# Nanobody mutations at the surface of Hahella BamE

An arginine on a loop of the target, the outer membrane protein assembly factor BamE from Hahella, meets both acidic and aromatic side chains of the starting nanobody (VHH). The rest of the site lies mainly along a helix and a short strand. Every complex described here is a computed model, and every binding outcome is a prediction drawn from such models, not a measurement.

Target sequence: MTKTKAFLLSLSLAFSALQAHAHPNHDRLQSIPEETAQDRGDFVMKKMVGAKRLDASWTHAERVETLYMDKGEEHLWRVSYKNSSAADAVKQTFFIFLDDNGNYVTSNYTGQP

Starting nanobody: QVKLEESGGGLVQAGGSLRLSCAASERLNGFNLVAWFRQAPGAEREFVAVINLNSGSTYYADSVKGRFTISRDNAKVTVYLQMNNLKREDTAVYFCAVSVFPDLTVGEEEYAYWGQGTQVTVSS

Structure prediction before any mutation:
Amino acid sequence: MTKTKAFLLSLSLAFSALQAHAHPNHDRLQSIPEETAQDRGDFVMKKMVGAKRLDASWTHAERVETLYMDKGEEHLWRVSYKNSSAADAVKQTFFIFLDDNGNYVTSNYTGQP
Amino acid sequence: QVKLEESGGGLVQAGGSLRLSCAASERLNGFNLVAWFRQAPGAEREFVAVINLNSGSTYYADSVKGRFTISRDNAKVTVYLQMNNLKREDTAVYFCAVSVFPDLTVGEEEYAYWGQGTQVTVSS
């Protein structure tokens, strides 16, 4: 039985039309507080490492930016993590994207949803 | 912080039915998946079924496809496993678990919180 494999049914958009606008501390009636987005991002990072979607060097990565992206019809929190121990310089910052409920949507090394 | 409690297990004759419930202590904000796993005595824990709480998409292990149905309530705080035409090989402790990931994953390592389990015993 081959039921131990993960099945990936969603496609992350590598290039969204979403443009980043920094609205920290802005009153958003339909989104979670910034501190909640930070806590959810930290939790997702832990699960990324535990599920081996990120290698163990990311266990101690530093959260370096939290940004609410509000463009058009899409709203996302982007929570950014720095791992200076990563061997590949272009993969030293990892970006977690959460929706307005704090649900994990996608992640990447580019910062573009 | 999220607590999961399974219920509905018990002793049932082969060919019979049971409905398991997985109740969350709070709304499952921040989680995309709820899955059922099971563990027979002396065996490794195995995937049974998964549902994405937002899309309603489901996936089943081949051994239960057509006999088991996973579903959720409208409030997304309870997930059910309807088990029909039960067989002796379905005897196991059944666990529910939740994942932050949205893809219908079957690996145990992808799941963050687990219930304590409920025993299902299928007699001849």

Residues are numbered sequentially along each chain, not by an antibody scheme. The target's arginine, R53, forms salt bridges with D103 and E110 of the binder's CDR3. From the same binder loop, V100, F101, A112 and Y113 lie against the target helix, and P102 rests on target Y104. In CDR1, F31 touches target F43, while G30 and N32 hydrogen-bond to the strand. Each variant is compared with the reference, the best design up to that point.

1. D103L, in CDR3, is predicted to weaken binding greatly. The aspartate pairs with target R53, whereas leucine has a similar branched shape but no charge. The variant cannot be placed reliably on the target, which suggests that the salt bridge helps to anchor the loop.

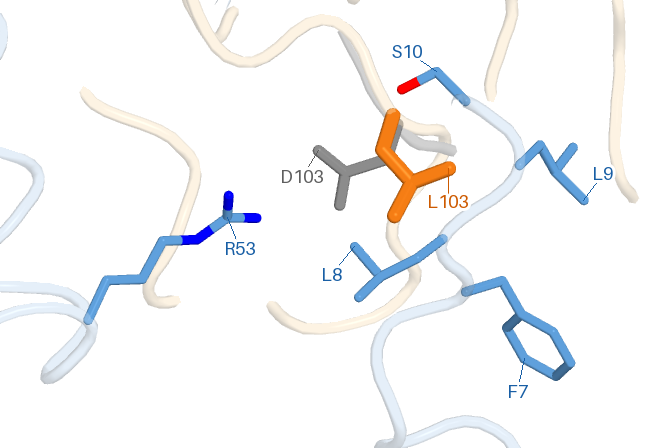
D103L laid onto the reference pose near target R53 and F7 to S10, with the old side chain gray, the new one orange and target residues blue. Only one of the repeated predictions is pictured each time, with dashes for its possible hydrogen bonds; the text follows the consensus of the predictions, so the two can differ.

2. With D103R, predicted affinity falls steeply. The mutation removes the partner of target R53 and puts a like charge in its place. Repulsion is a plausible cause, although the model yields no dependable arrangement in which to see it.

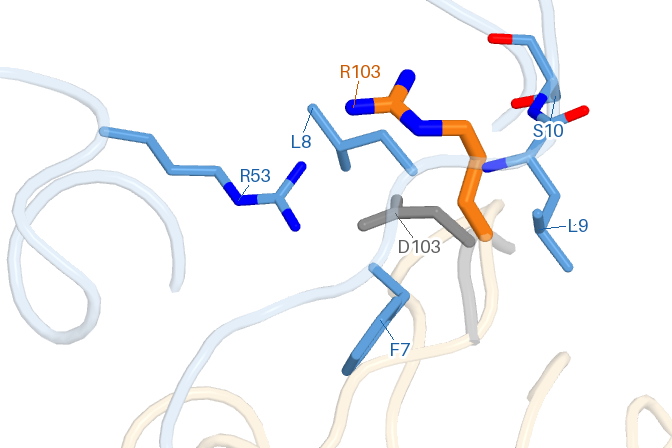
D103R laid onto the reference pose, with target R53 and F7 to S10.

3. F31Q, in CDR1, sharply lowers predicted affinity. The binder's phenylalanine lies against F43 on the target helix, and with glutamine the position of the nanobody becomes uncertain. A flexible, polar amide is probably a poor substitute in a contact between aromatic rings.

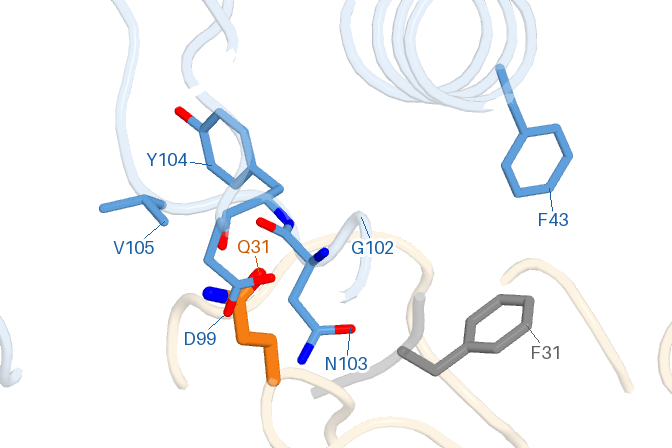
F31Q overlaid on the reference pose, with target F43, D99 and G102 to V105.

4. E109F, in CDR3, is predicted to weaken binding. The glutamate only grazes target G50 and A51, and the phenylalanine does no more. The contacts do not explain the loss, though a hydrophobic ring may be unwelcome where there is little to bury it against.

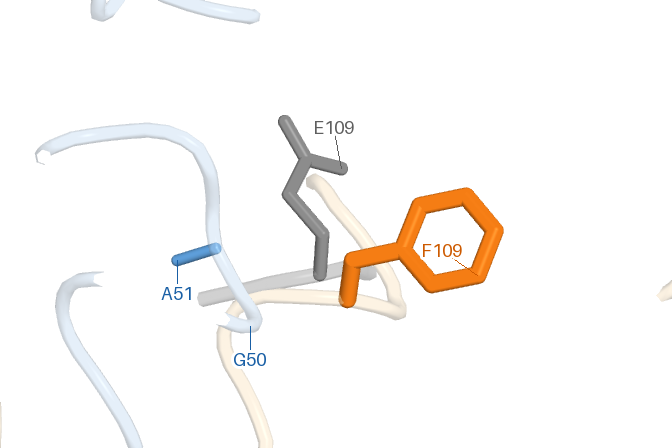
E109F beside target G50 and A51.

5. For G107V, also in CDR3, predicted affinity falls a long way. The glycine has no lasting contact with the target, yet the variant has no trustworthy placement. No direct contact accounts for this; the loop may need a backbone bend or a tight space that valine cannot accommodate.

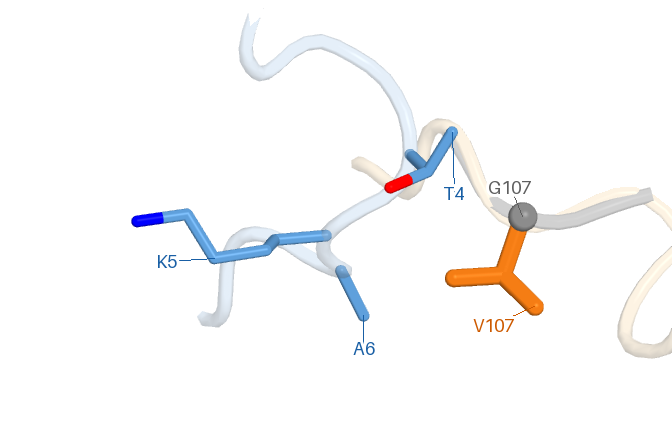
G107V laid onto the reference pose, near target T4, K5 and A6.

6. N32L, in CDR1, is predicted to weaken binding severely. The asparagine hydrogen-bonds to the backbone of target Y104. Leucine is close in size but has no polar group to offer the strand, which may be why the model no longer settles on a convincing complex.

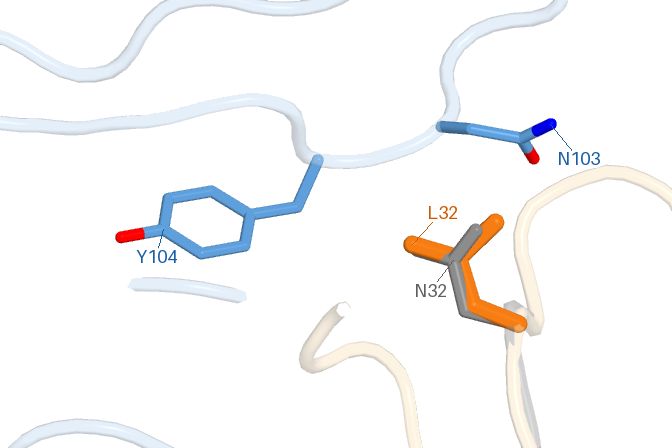
N32L on the reference pose, with target N103 and Y104.

7. F101K brings a large drop in predicted affinity. This CDR3 phenylalanine nestles among target K47, M48, A51, R53 and Y104, and without it the binding arrangement is uncertain. Lysine probably fails both by lacking a broad nonpolar face and by bringing a positive charge close to K47 and R53. The starting design remains the reference.

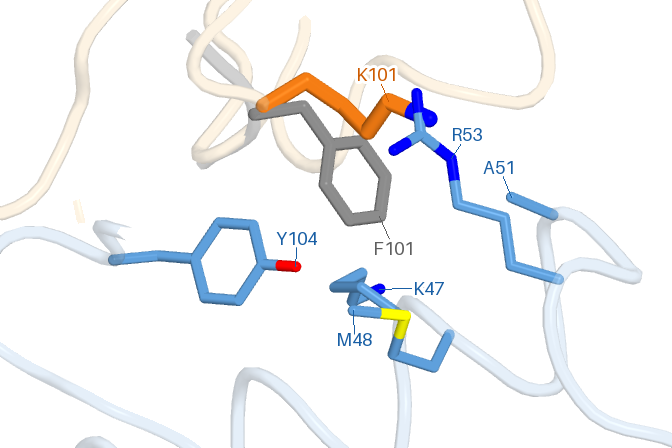
F101K overlaid on the reference pose, among target K47, M48, A51, R53 and Y104.

8. With N54R, in CDR2, predicted affinity rises. The asparagine hardly reaches target N103, but the longer arginine lies against it and forms a salt bridge with target D99. Added reach and a complementary charge seem to bring CDR2 into the interface. This variant becomes the reference.

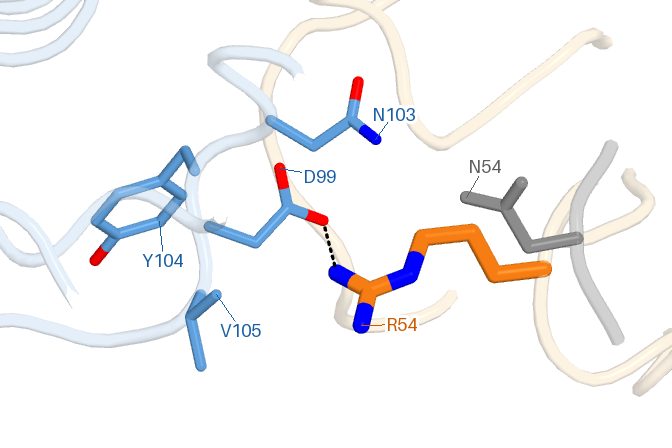
N54R with target D99, N103, Y104 and V105.

9. G30F, in CDR1, lowers predicted affinity. The residue keeps its backbone hydrogen bond to target N103, its new ring meets target R40 and G102, and binder N29 gains a backbone hydrogen bond to N103. However, binder F31 comes away from target F43, and binder R54 no longer rests on N103. The new contacts appear to be worth less than those they displace.

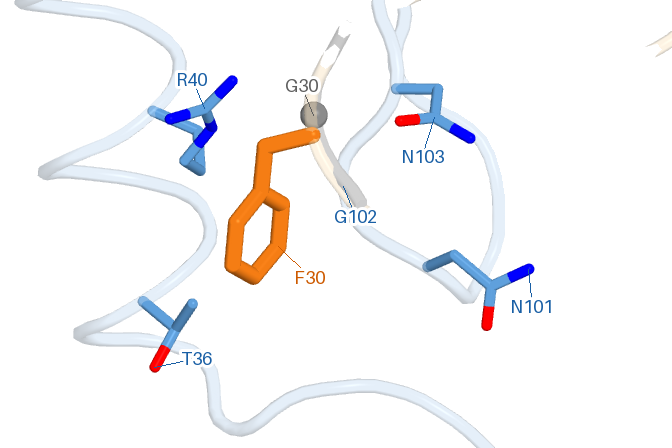
G30F with target T36, R40, N101, G102 and N103.

10. F101W is predicted to weaken binding greatly. Tryptophan still touches target K47, M48, R53 and Y104, but not A51. Nearby, binder V100, E109 and A112 lose their packing against target V44, A51 and K47, respectively. The larger ring probably unseats CDR3 from the helix, so size seems to matter here as well as aromatic character.

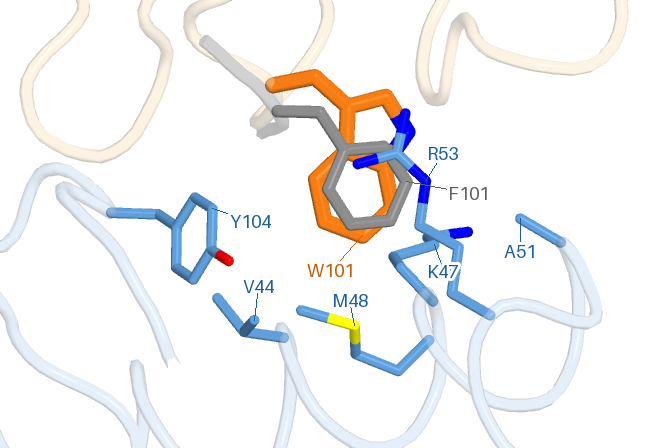
F101W among target V44, K47, M48, A51, R53 and Y104.

11. V100I, in CDR3, makes predicted affinity fall sharply. Isoleucine meets target F43, V44 and K47 just as valine does, but binder A112 loses contact with F43. The fit against the helix may be so close that an extra methylene group pushes a neighbor away.

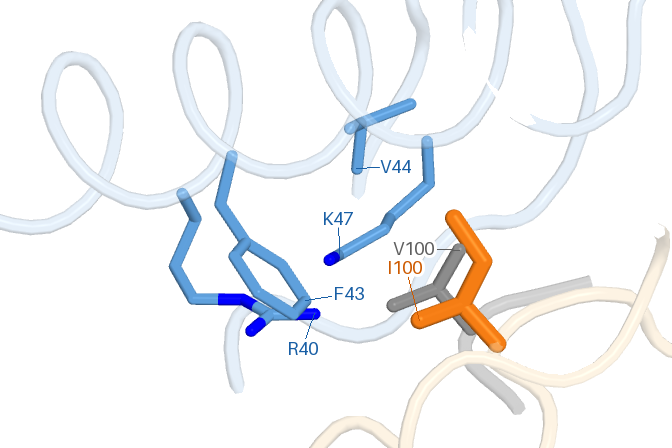
V100I against target R40, F43, V44 and K47.

12. E110Q, in CDR3, is predicted to strengthen binding. The glutamate rests on target A51 and forms a salt bridge with R53; glutamine hydrogen-bonds to both R53 and the backbone of A51. An amide can donate a hydrogen bond as well as accept one, which may outweigh the lost charge when binder D103 already pairs with the arginine. E110Q joins N54R in the reference.

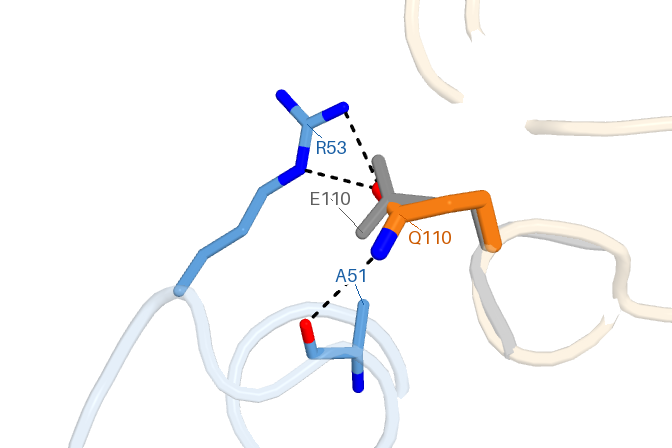
E110Q beside target A51 and R53.

13. With G30T, predicted affinity falls. The backbone hydrogen bond at this position shifts from target N103 to R40, and binder N29 loses its own backbone bond to R40. Binder F31 and V100 also part from target F43 and V44, respectively. As with G30F, adding a side chain seems to shift CDR1 at the expense of the F31 contact.

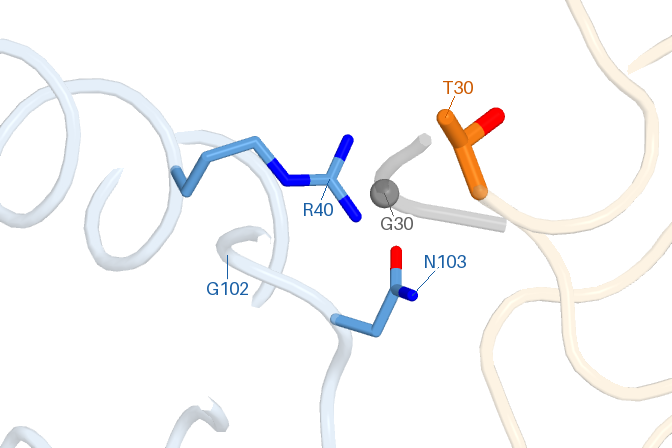
G30T with target R40, G102 and N103.

14. Q110I causes a steep fall in predicted affinity. Isoleucine cannot make the glutamine's hydrogen bonds and merely brushes target A51 and R53. Packing of binder V100 on target V44 and of binder E109 on A51 disappears too. The polar links at position 110 probably help to hold the surrounding loop in place.

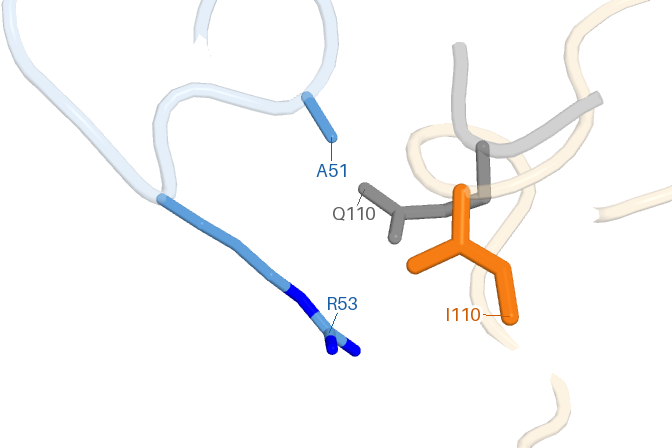
Q110I beside target A51 and R53.

15. D103I is predicted to make binding much weaker. Like leucine, isoleucine offers only hydrocarbon where the aspartate pairs with target R53, and again no reliable complex emerges. The mutations carried in the reference do not appear to make this salt bridge dispensable.

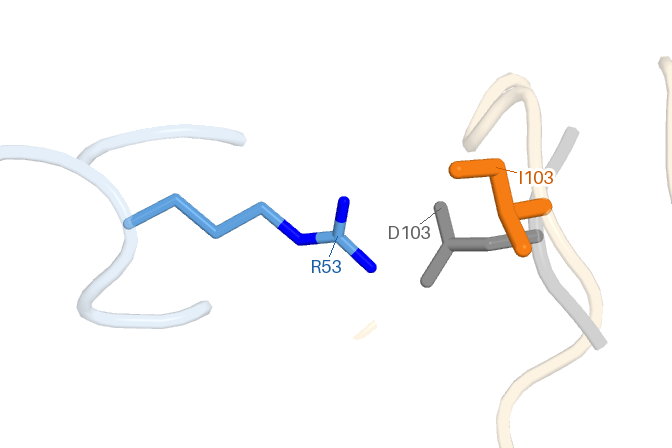
D103I laid onto the reference pose, next to target R53.

16. For D103Q, predicted affinity falls heavily. The variant can be placed on the target, but the glutamine holds no steady contact with it. A backbone hydrogen bond to target R40 passes from binder N29 to G30, and binder V100 leaves target V44. An amide suits position 110, but all the substitutions at 103 point to a need for the negative charge facing R53.

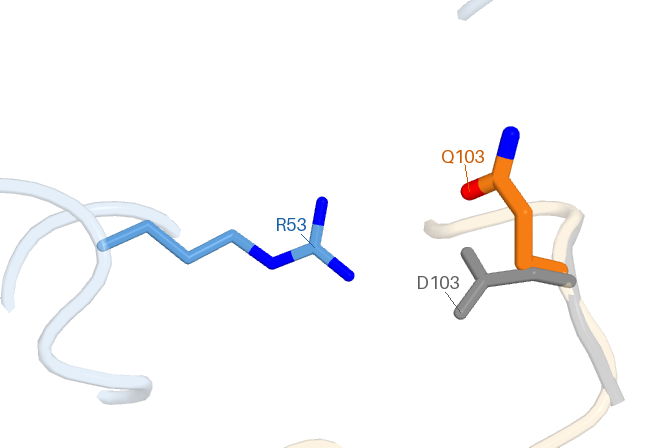
D103Q next to target R53, with the reference binder laid onto the variant's pose.

17. P102V, in CDR3, raises predicted affinity. Proline touches target Y104, and valine keeps that contact while extending to V105. The branched side chain seems to cover more of the strand's nonpolar surface, and release of the proline's backbone constraint may also help. P102V is carried forward with N54R and E110Q.

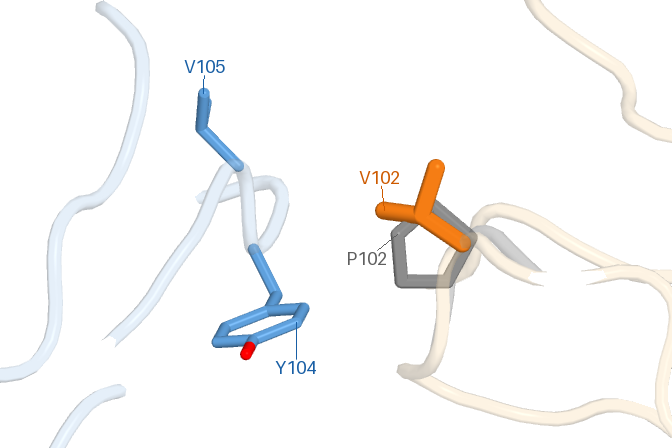
P102V against target Y104 and V105.

18. V100I, repeated on the updated reference, is predicted to weaken binding, though by less than before. Isoleucine retains target F43, V44 and K47 and now reaches Y104 as well. Binder A112 again loses F43, however, and binder V102 loses target V105. The recurring loss at A112 supports the idea that isoleucine crowds this spot.

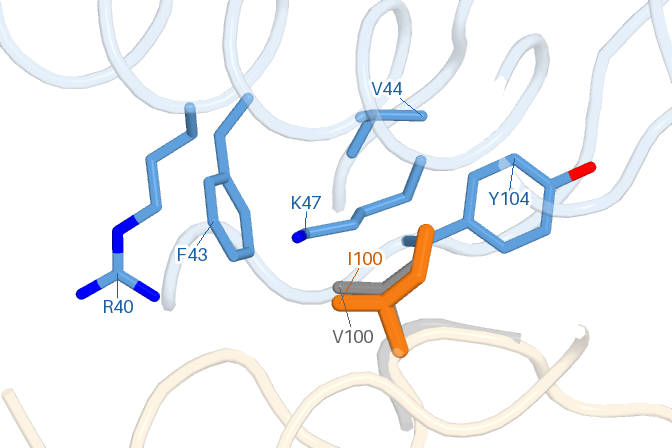
V100I against target R40, F43, V44, K47 and Y104.

19. With F31H, predicted affinity falls far below that of the reference. The phenylalanine's contact with target F43 gives way to a complex that cannot be modeled with confidence. Histidine is aromatic but smaller and more polar, so this result and F31Q together suggest that the position needs a hydrophobic ring.

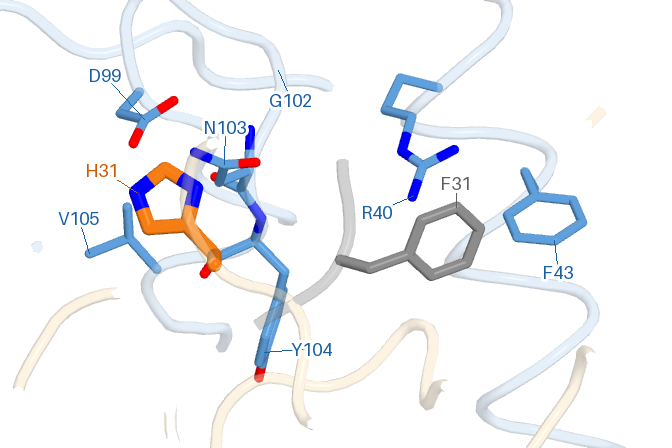
F31H overlaid on the reference pose, with target R40, F43, D99 and G102 to V105.

The best design overall carries N54R, P102V and E110Q. Its predicted affinity is far above that of the starting nanobody, and its interface is modeled with confidence. In this model, binder R54 hydrogen-bonds to target N103 and lacks the earlier salt bridge to D99, so that pairing is a tentative explanation for its benefit.

Final nanobody: QVKLEESGGGLVQAGGSLRLSCAASERLNGFNLVAWFRQAPGAEREFVAVINLRSGSTYYADSVKGRFTISRDNAKVTVYLQMNNLKREDTAVYFCAVSVFVDLTVGEEQYAYWGQGTQVTVSS

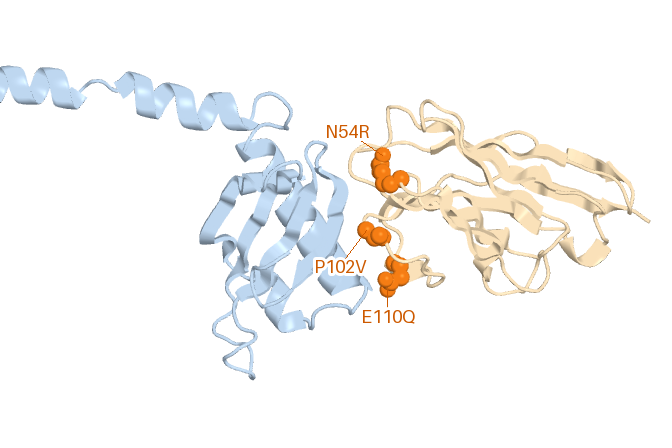
The whole final complex, with the target pale blue, the binder pale orange and the side chains changed by N54R, P102V and E110Q as orange spheres.

## What this target wants from a binder

The predictions favor closely fitted nonpolar side chains along the target helix. Binder F31 and V100, together with the untested A112 and Y113, gather around target F43, while binder F101 sits between the helix and target R53 and Y104. At R53, the preferred partners are a negatively charged aspartate at binder position 103 and a hydrogen-bonding glutamine at 110. Along the target strand, the models favor an asparagine at binder position 32 for the Y104 backbone, a valine at 102 for Y104 and V105, and an arginine at 54 long enough to engage N103.

The predictions argue against polar replacements for binder F31 or F101, hydrophobic residues at 32, 103, 109 or 110, and loss of the negative charge at 103. They also favor keeping the glycines at 30 and 107 and avoiding extra bulk at 100 and 101, where even a conservative enlargement costs neighboring residues their contacts with the target.